The binder covers a largely helical patch of a ParB N-terminal domain-containing protein from Pseudomonadota, along with some neighbouring loops. This surface mixes hydrophobic side chains with positively charged ones.

Target sequence: MTKILTNYSILKLPVSQLRPSEKINVEAARMLAKTIAEKGKWIQPILVENRHRVIMDGHHRHFCATLLGLSFIPCVLLSYGDPNLDVTYWSDSAPVAVDQIIQAGLSGELMKLKTTRHRLQVPLPTCSVDLDDLR

Starting binder, a nanobody (VHH): EVQLVESGGGLVQAGGSLRLSCAASGFTSSNNATYWYRQAPGKEREWVAAIWDDGFTLYADSVKGRFTISRDNSKNTVYLQMNSLKPEDTAVYYCNVRRFSSPIFITDYWGQGTQVTVSS

None of these binders has been made or assayed; structures and outcomes alike are computed. Numbering is sequential along each chain, without an antibody scheme. Each candidate is built from, and compared with, the best design so far, called the parent sequence.

## Candidate 1: p.Leu58Ser

Q: Binder Leu58, in CDR2, only grazes target Ala37 and Leu68. What is the predicted binding consequence of p.Leu58Ser?

A: None. Ser58 makes no lasting contact. Binder Pro103 trades target Pro20 and Leu110 for Phe63, and binder Trp52 leaves target Arg30. The leucine's light touch apparently contributes little, and the parent sequence is kept.

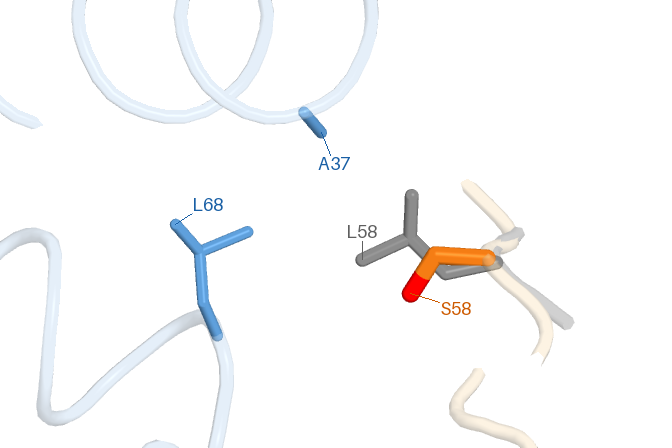
The p.Leu58Ser site, with the old side chain in gray, the new one in orange, and target Ala37 and Leu68 in blue. Throughout, dashed lines are the polar contacts of just the one model drawn; the text follows the consensus of the predictions, so the two can differ.

## Candidate 2: p.Arg98Gln

Q: Binder Arg98, in CDR3, hydrogen-bonds to the backbone of target Thr66. What does p.Arg98Gln do to binding?

A: It weakens predicted binding and is dropped. Gln98 finds no steady partner, the binder shifts, and binder Ile106 loses its contact with target Thr66. Glutamine can donate hydrogen bonds too, but is probably too short to make this one.

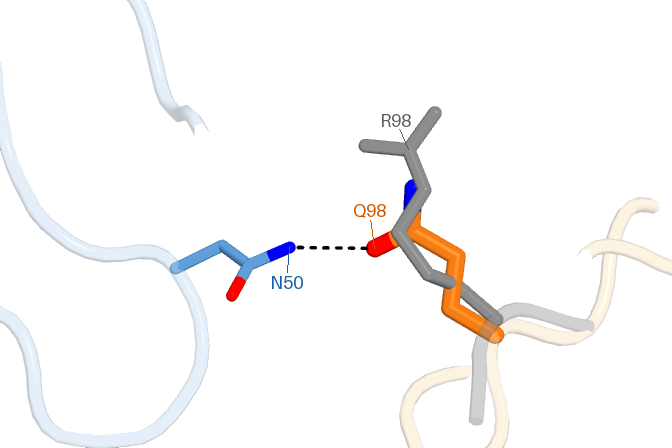
The p.Arg98Gln site with target Asn50, the old binder superimposed on the new pose.

## Candidate 3: p.Leu58Gly

Q: Binder Leu58 brushes target Ala37 and Leu68. Claim: the p.Leu58Gly candidate and the parent sequence bind about equally. True or false?

A: False; the candidate is predicted to bind far worse and is discarded. It cannot be placed reliably on the target, so contacts offer no explanation. Since serine is tolerated, the cause may be glycine's flexibility loosening the strand, more than the loss of leucine's bulk.

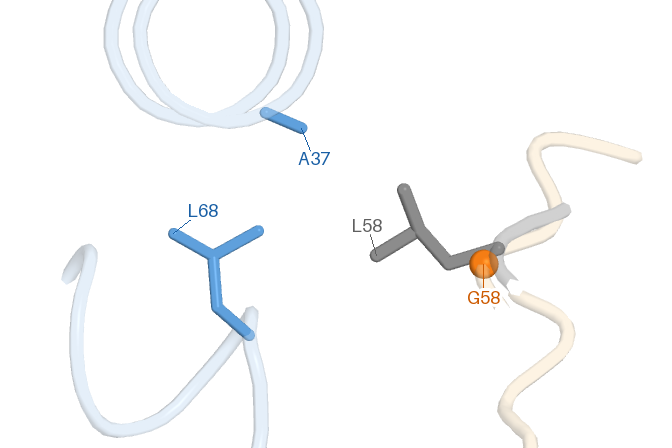
The p.Leu58Gly site with target Ala37 and Leu68.

## Candidate 4: p.Ile104Thr

Q: Binder Ile104, in CDR3, rests against target loop residues Pro20, Gly108 and Leu110. True or false: p.Ile104Thr would cost the binder some of its binding.

A: False; predicted binding is retained, though the parent sequence stays. Thr104 touches only target Leu110. Threonine is branched like isoleucine but smaller and more polar, which suggests that full hydrophobic coverage of these loops is dispensable.

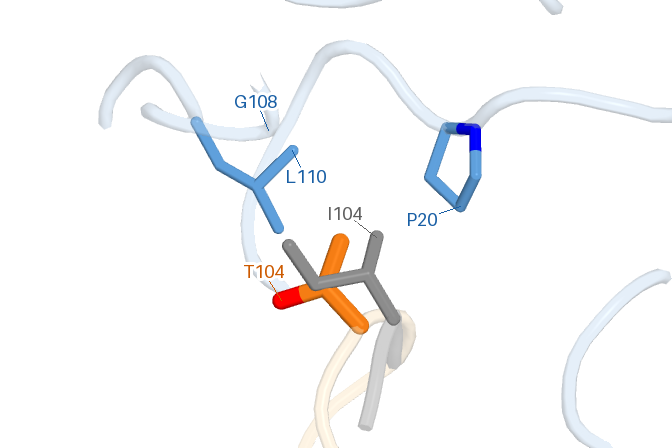
The p.Ile104Thr site with target Pro20, Gly108 and Leu110.

## Candidate 5: p.Phe56Leu

Q: Binder Phe56, in CDR2, lies against Lys34 and Ala37 on a target helix. Would one anticipate the p.Phe56Leu candidate to bind less well than the parent sequence?

A: Yes, much weaker binding is predicted, and Phe56 stays. No dependable model of the complex emerges. Leucine is also hydrophobic, so the ring's reach and flat face probably matter for covering the alanine and the lysine's hydrocarbon stem.

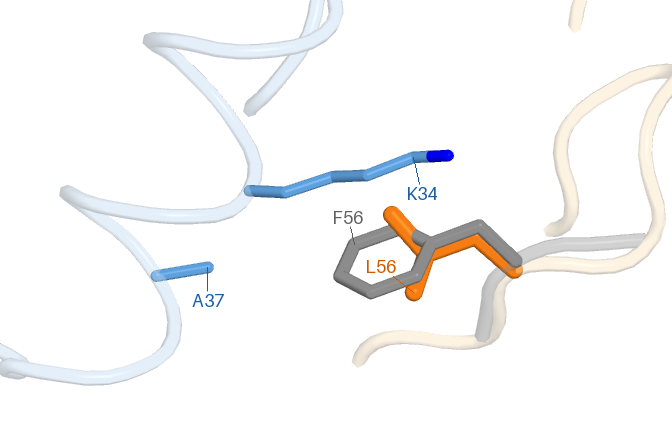
The p.Phe56Leu site with target Lys34 and Ala37.

## Candidate 6: p.Ile104Trp

Q: Binder Ile104 meets target Pro20, Gly108 and Leu110. What verdict describes the predicted binding consequence of p.Ile104Trp?

A: Decline. Trp104 lies against target Lys23 and Leu110, binder Pro103 moves from target Pro20 to Val26, and binder Trp52 and Asp54 both lose target Arg30. A site that accepts the smaller threonine seems to fit tryptophan only by disturbing other contacts. Ile104 stays.

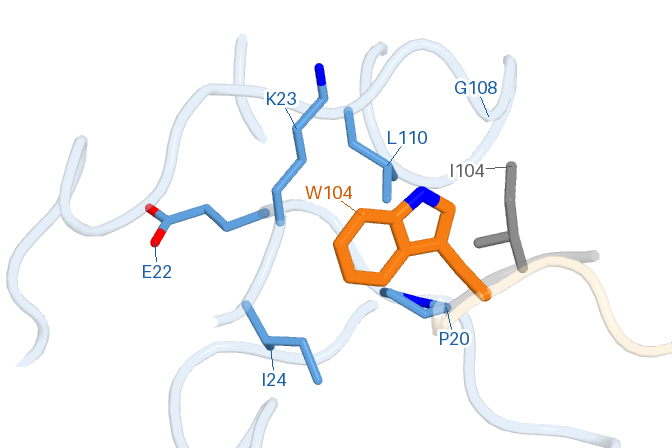
The p.Ile104Trp site with target Pro20, Glu22, Lys23, Ile24, Gly108 and Leu110.

## Candidate 7: p.Tyr35Glu

Q: Binder Tyr35, in CDR1, hydrogen-bonds to the backbone of target Thr66 and Leu67 and touches Gly69. What does p.Tyr35Glu do to binding?

A: It greatly weakens predicted binding and is rejected. The binder's placement becomes uncertain. Glutamate is shorter than tyrosine and, when charged, cannot donate a hydrogen bond, so it likely makes a poor neighbour for backbone carbonyls.

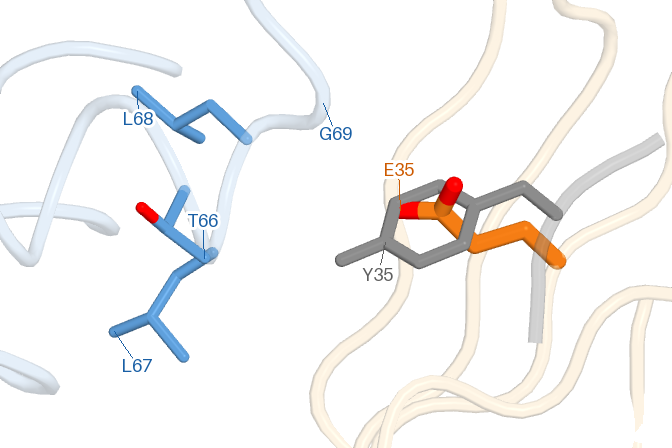
The p.Tyr35Glu site with target Thr66, Leu67, Leu68 and Gly69.

## Candidate 8: p.Leu58Val

Q: Binder Leu58 sits just within reach of target Ala37 and Leu68. Claim: the p.Leu58Val candidate and the parent sequence bind about equally. True or false?

A: True, about equally by prediction, so the parent sequence stands. Val58 skims target Ala37 and Arg135, and binder Asp61 gains a backbone hydrogen bond with target Asp132. Like serine, valine probably preserves the strand's shape while adding little.

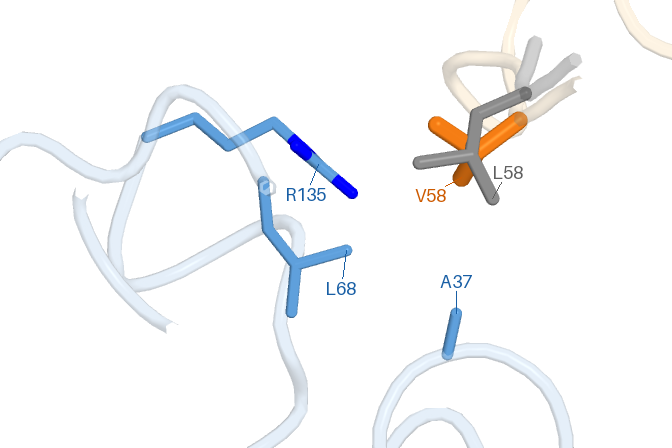
The p.Leu58Val site with target Ala37, Leu68 and Arg135.

## Candidate 9: p.Phe56Ser

Q: Binder Phe56 covers target Lys34 and Ala37. True or false: p.Phe56Ser would cost the binder some of its binding.

A: True, much of the predicted binding is lost, and the replacement is dropped. The model gives no trustworthy contacts. With both small, polar serine and aliphatic leucine falling well short, this helix face appears to favor a broad aromatic ring.

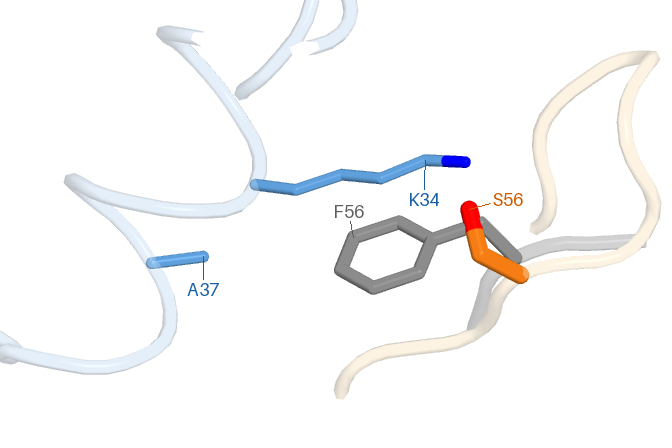
The p.Phe56Ser candidate superimposed on the parent sequence's pose, with target Lys34 and Ala37.

## Candidate 10: p.Asp53Ile

Q: Binder Asp53, in CDR2, forms a salt bridge with target Arg30. Would one anticipate the p.Asp53Ile candidate to bind less well than the parent sequence?

A: Yes, weaker binding is predicted, so Asp53 stays. Ile53 makes no stable contact, and neighbouring binder Asp54 also loses its bridge to target Arg30. The aspartates seem to hold the arginine together, a role that an uncharged side chain cannot share.

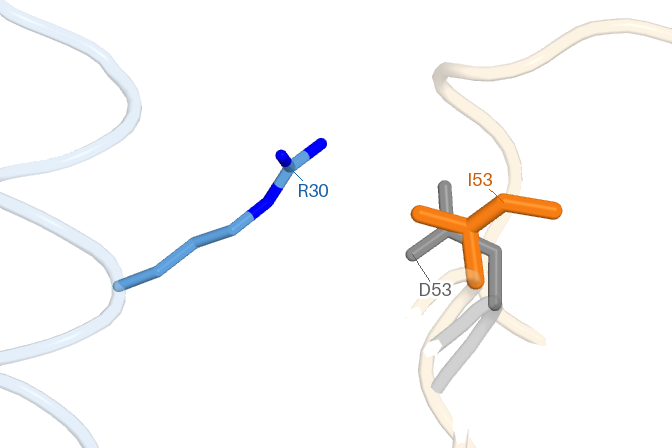
The p.Asp53Ile site with target Arg30.

## Candidate 11: p.Ala33Phe

Q: The binder's Ala33, in CDR1, has no lasting contact with the target. What is the predicted binding consequence of p.Ala33Phe?

A: Improvement. Phe33 reaches target Leu67, probably filling space that alanine leaves open beside this hydrophobic residue. Binder Pro103 exchanges target Pro20 and Leu110 for Val26 and Phe63, while binder Tyr35 loses its hydrogen bond to target Thr66. This candidate becomes the parent sequence.

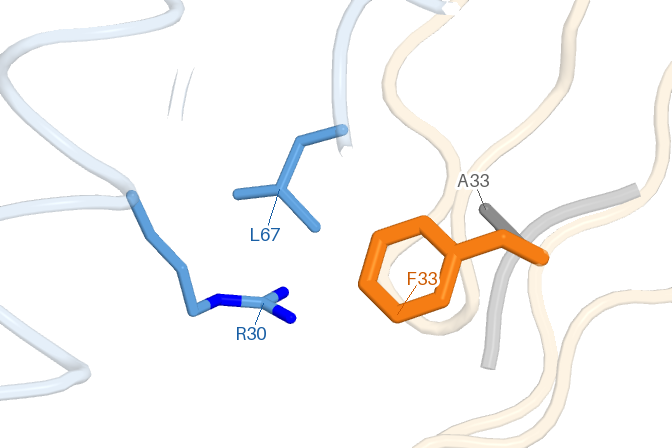
The p.Ala33Phe site with target Arg30 and Leu67.

## Candidate 12: p.Leu58Asp

Q: In the new parent sequence, binder Leu58 leans on target Leu68. What does p.Leu58Asp do to binding?

A: It strengthens predicted binding. Asp58 forms a salt bridge with target Arg135, although binder Trp52 loses its hydrogen bond to the backbone of target Leu67. Charge pairing likely supplies what serine and valine cannot, though those candidates also lack Phe33. The parent sequence now carries p.Ala33Phe + p.Leu58Asp.

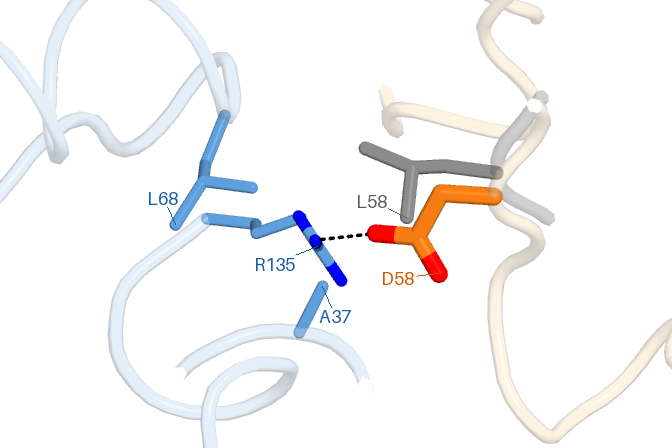
The p.Leu58Asp site with target Ala37, Leu68 and Arg135.

## Candidate 13: p.Tyr35Glu

Q: Binder Tyr35 now hydrogen-bonds only to the backbone of target Leu67. Claim: the p.Tyr35Glu candidate and this parent sequence bind about equally. True or false?

A: False; the candidate is again predicted to bind far worse, with no well-defined position on the target. Phe33 and Asp58 do not compensate, which suggests that the remaining hydrogen bond matters, that a negative charge is unwelcome here, or both. Tyr35 stays.

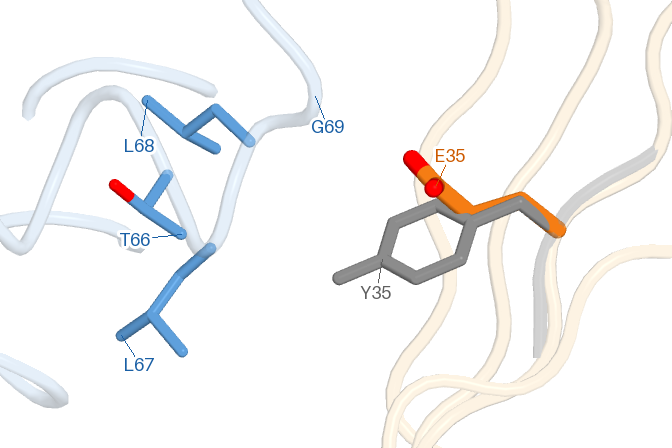
The p.Tyr35Glu candidate superimposed on the parent sequence's pose, with target Thr66, Leu67, Leu68 and Gly69.

## Candidate 14: p.Trp52Leu

Q: Binder Trp52, in CDR2, nestles against target Arg30, Ala33, Lys34 and Leu67. True or false: p.Trp52Leu would cost the binder some of its binding.

A: True, and the predicted loss is large, so Trp52 is kept. The complex can no longer be modelled with confidence. Tryptophan's wide ring system spans neighbouring helical stretches of the target, a distance that leucine probably cannot cover.

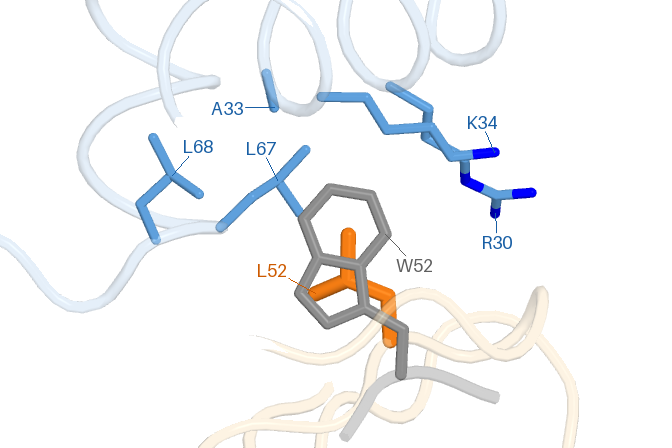
The p.Trp52Leu site with target Arg30, Ala33, Lys34, Leu67 and Leu68.

## Candidate 15: p.Phe105His

Q: Binder Phe105, in CDR3, makes no persistent contact with the target. Would one anticipate the p.Phe105His candidate to bind less well than the parent sequence?

A: No, comparable binding is predicted. His105 does not engage the target either, which likely explains why a more polar ring makes little difference. The parent sequence is unchanged.

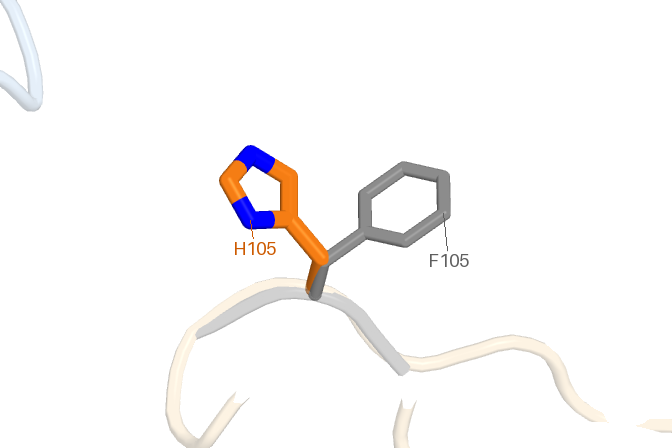
The p.Phe105His site, with no target residue near enough to draw.

## Candidate 16: p.Phe33Asp

Q: Binder Phe33 rests on target Leu67. What verdict describes the predicted binding consequence of p.Phe33Asp?

A: Decline. The drop is large, no reliable binding arrangement appears, and Phe33 stays. Even alanine here supports a defined complex, so lost packing is probably only part of the cause: aspartate would also have to bury a charge beside a leucine.

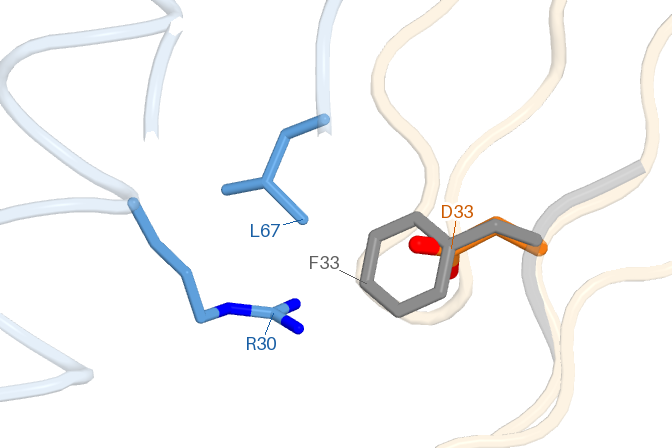
The p.Phe33Asp candidate superimposed on the parent sequence's pose, with target Arg30 and Leu67.

## The resulting design

Q: Which design comes out best?

A: Candidate 12, carrying p.Ala33Phe + p.Leu58Asp. It is predicted to bind far better than the starting nanobody, and its interface is modelled with confidence.

Final sequence: EVQLVESGGGLVQAGGSLRLSCAASGFTSSNNFTYWYRQAPGKEREWVAAIWDDGFTDYADSVKGRFTISRDNSKNTVYLQMNSLKPEDTAVYYCNVRRFSSPIFITDYWGQGTQVTVSS

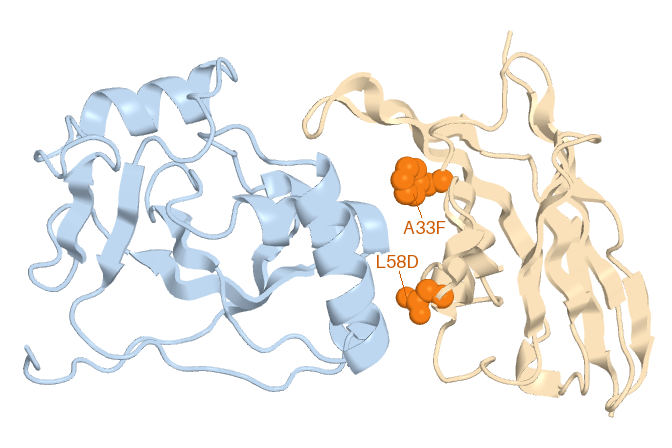
The whole final complex, with the target in pale blue, the binder in pale orange and the side chains of p.Ala33Phe + p.Leu58Asp as orange spheres.

## What the target wants

Q: What do the predictions favor in a binder for this surface?

A: They favor aromatic side chains over the helices: binder Phe33 on target Leu67, binder Trp52 between that leucine and the Arg30 to Lys34 stretch, and binder Phe56 on target Lys34 and Ala37. They also favor long hydrogen-bond donors, binder Tyr35 and Arg98, facing the target backbone at Leu67 and Thr66. Acidic residues suit positions with a positive partner, as with binder Asp53 at target Arg30 and binder Asp58 at target Arg135. Binder Trp47, Asp54, Asp61, Phe100 and Pro103 also make contacts, but no candidate tests them.

Binder position 104 tolerates threonine and position 105 histidine, without predicted gain. The predictions argue against shrinking the rings at 52 and 56, placing acids at 33 or 35, shortening Arg98 to glutamine, making position 53 hydrophobic, putting glycine at 58, or crowding position 104 with tryptophan.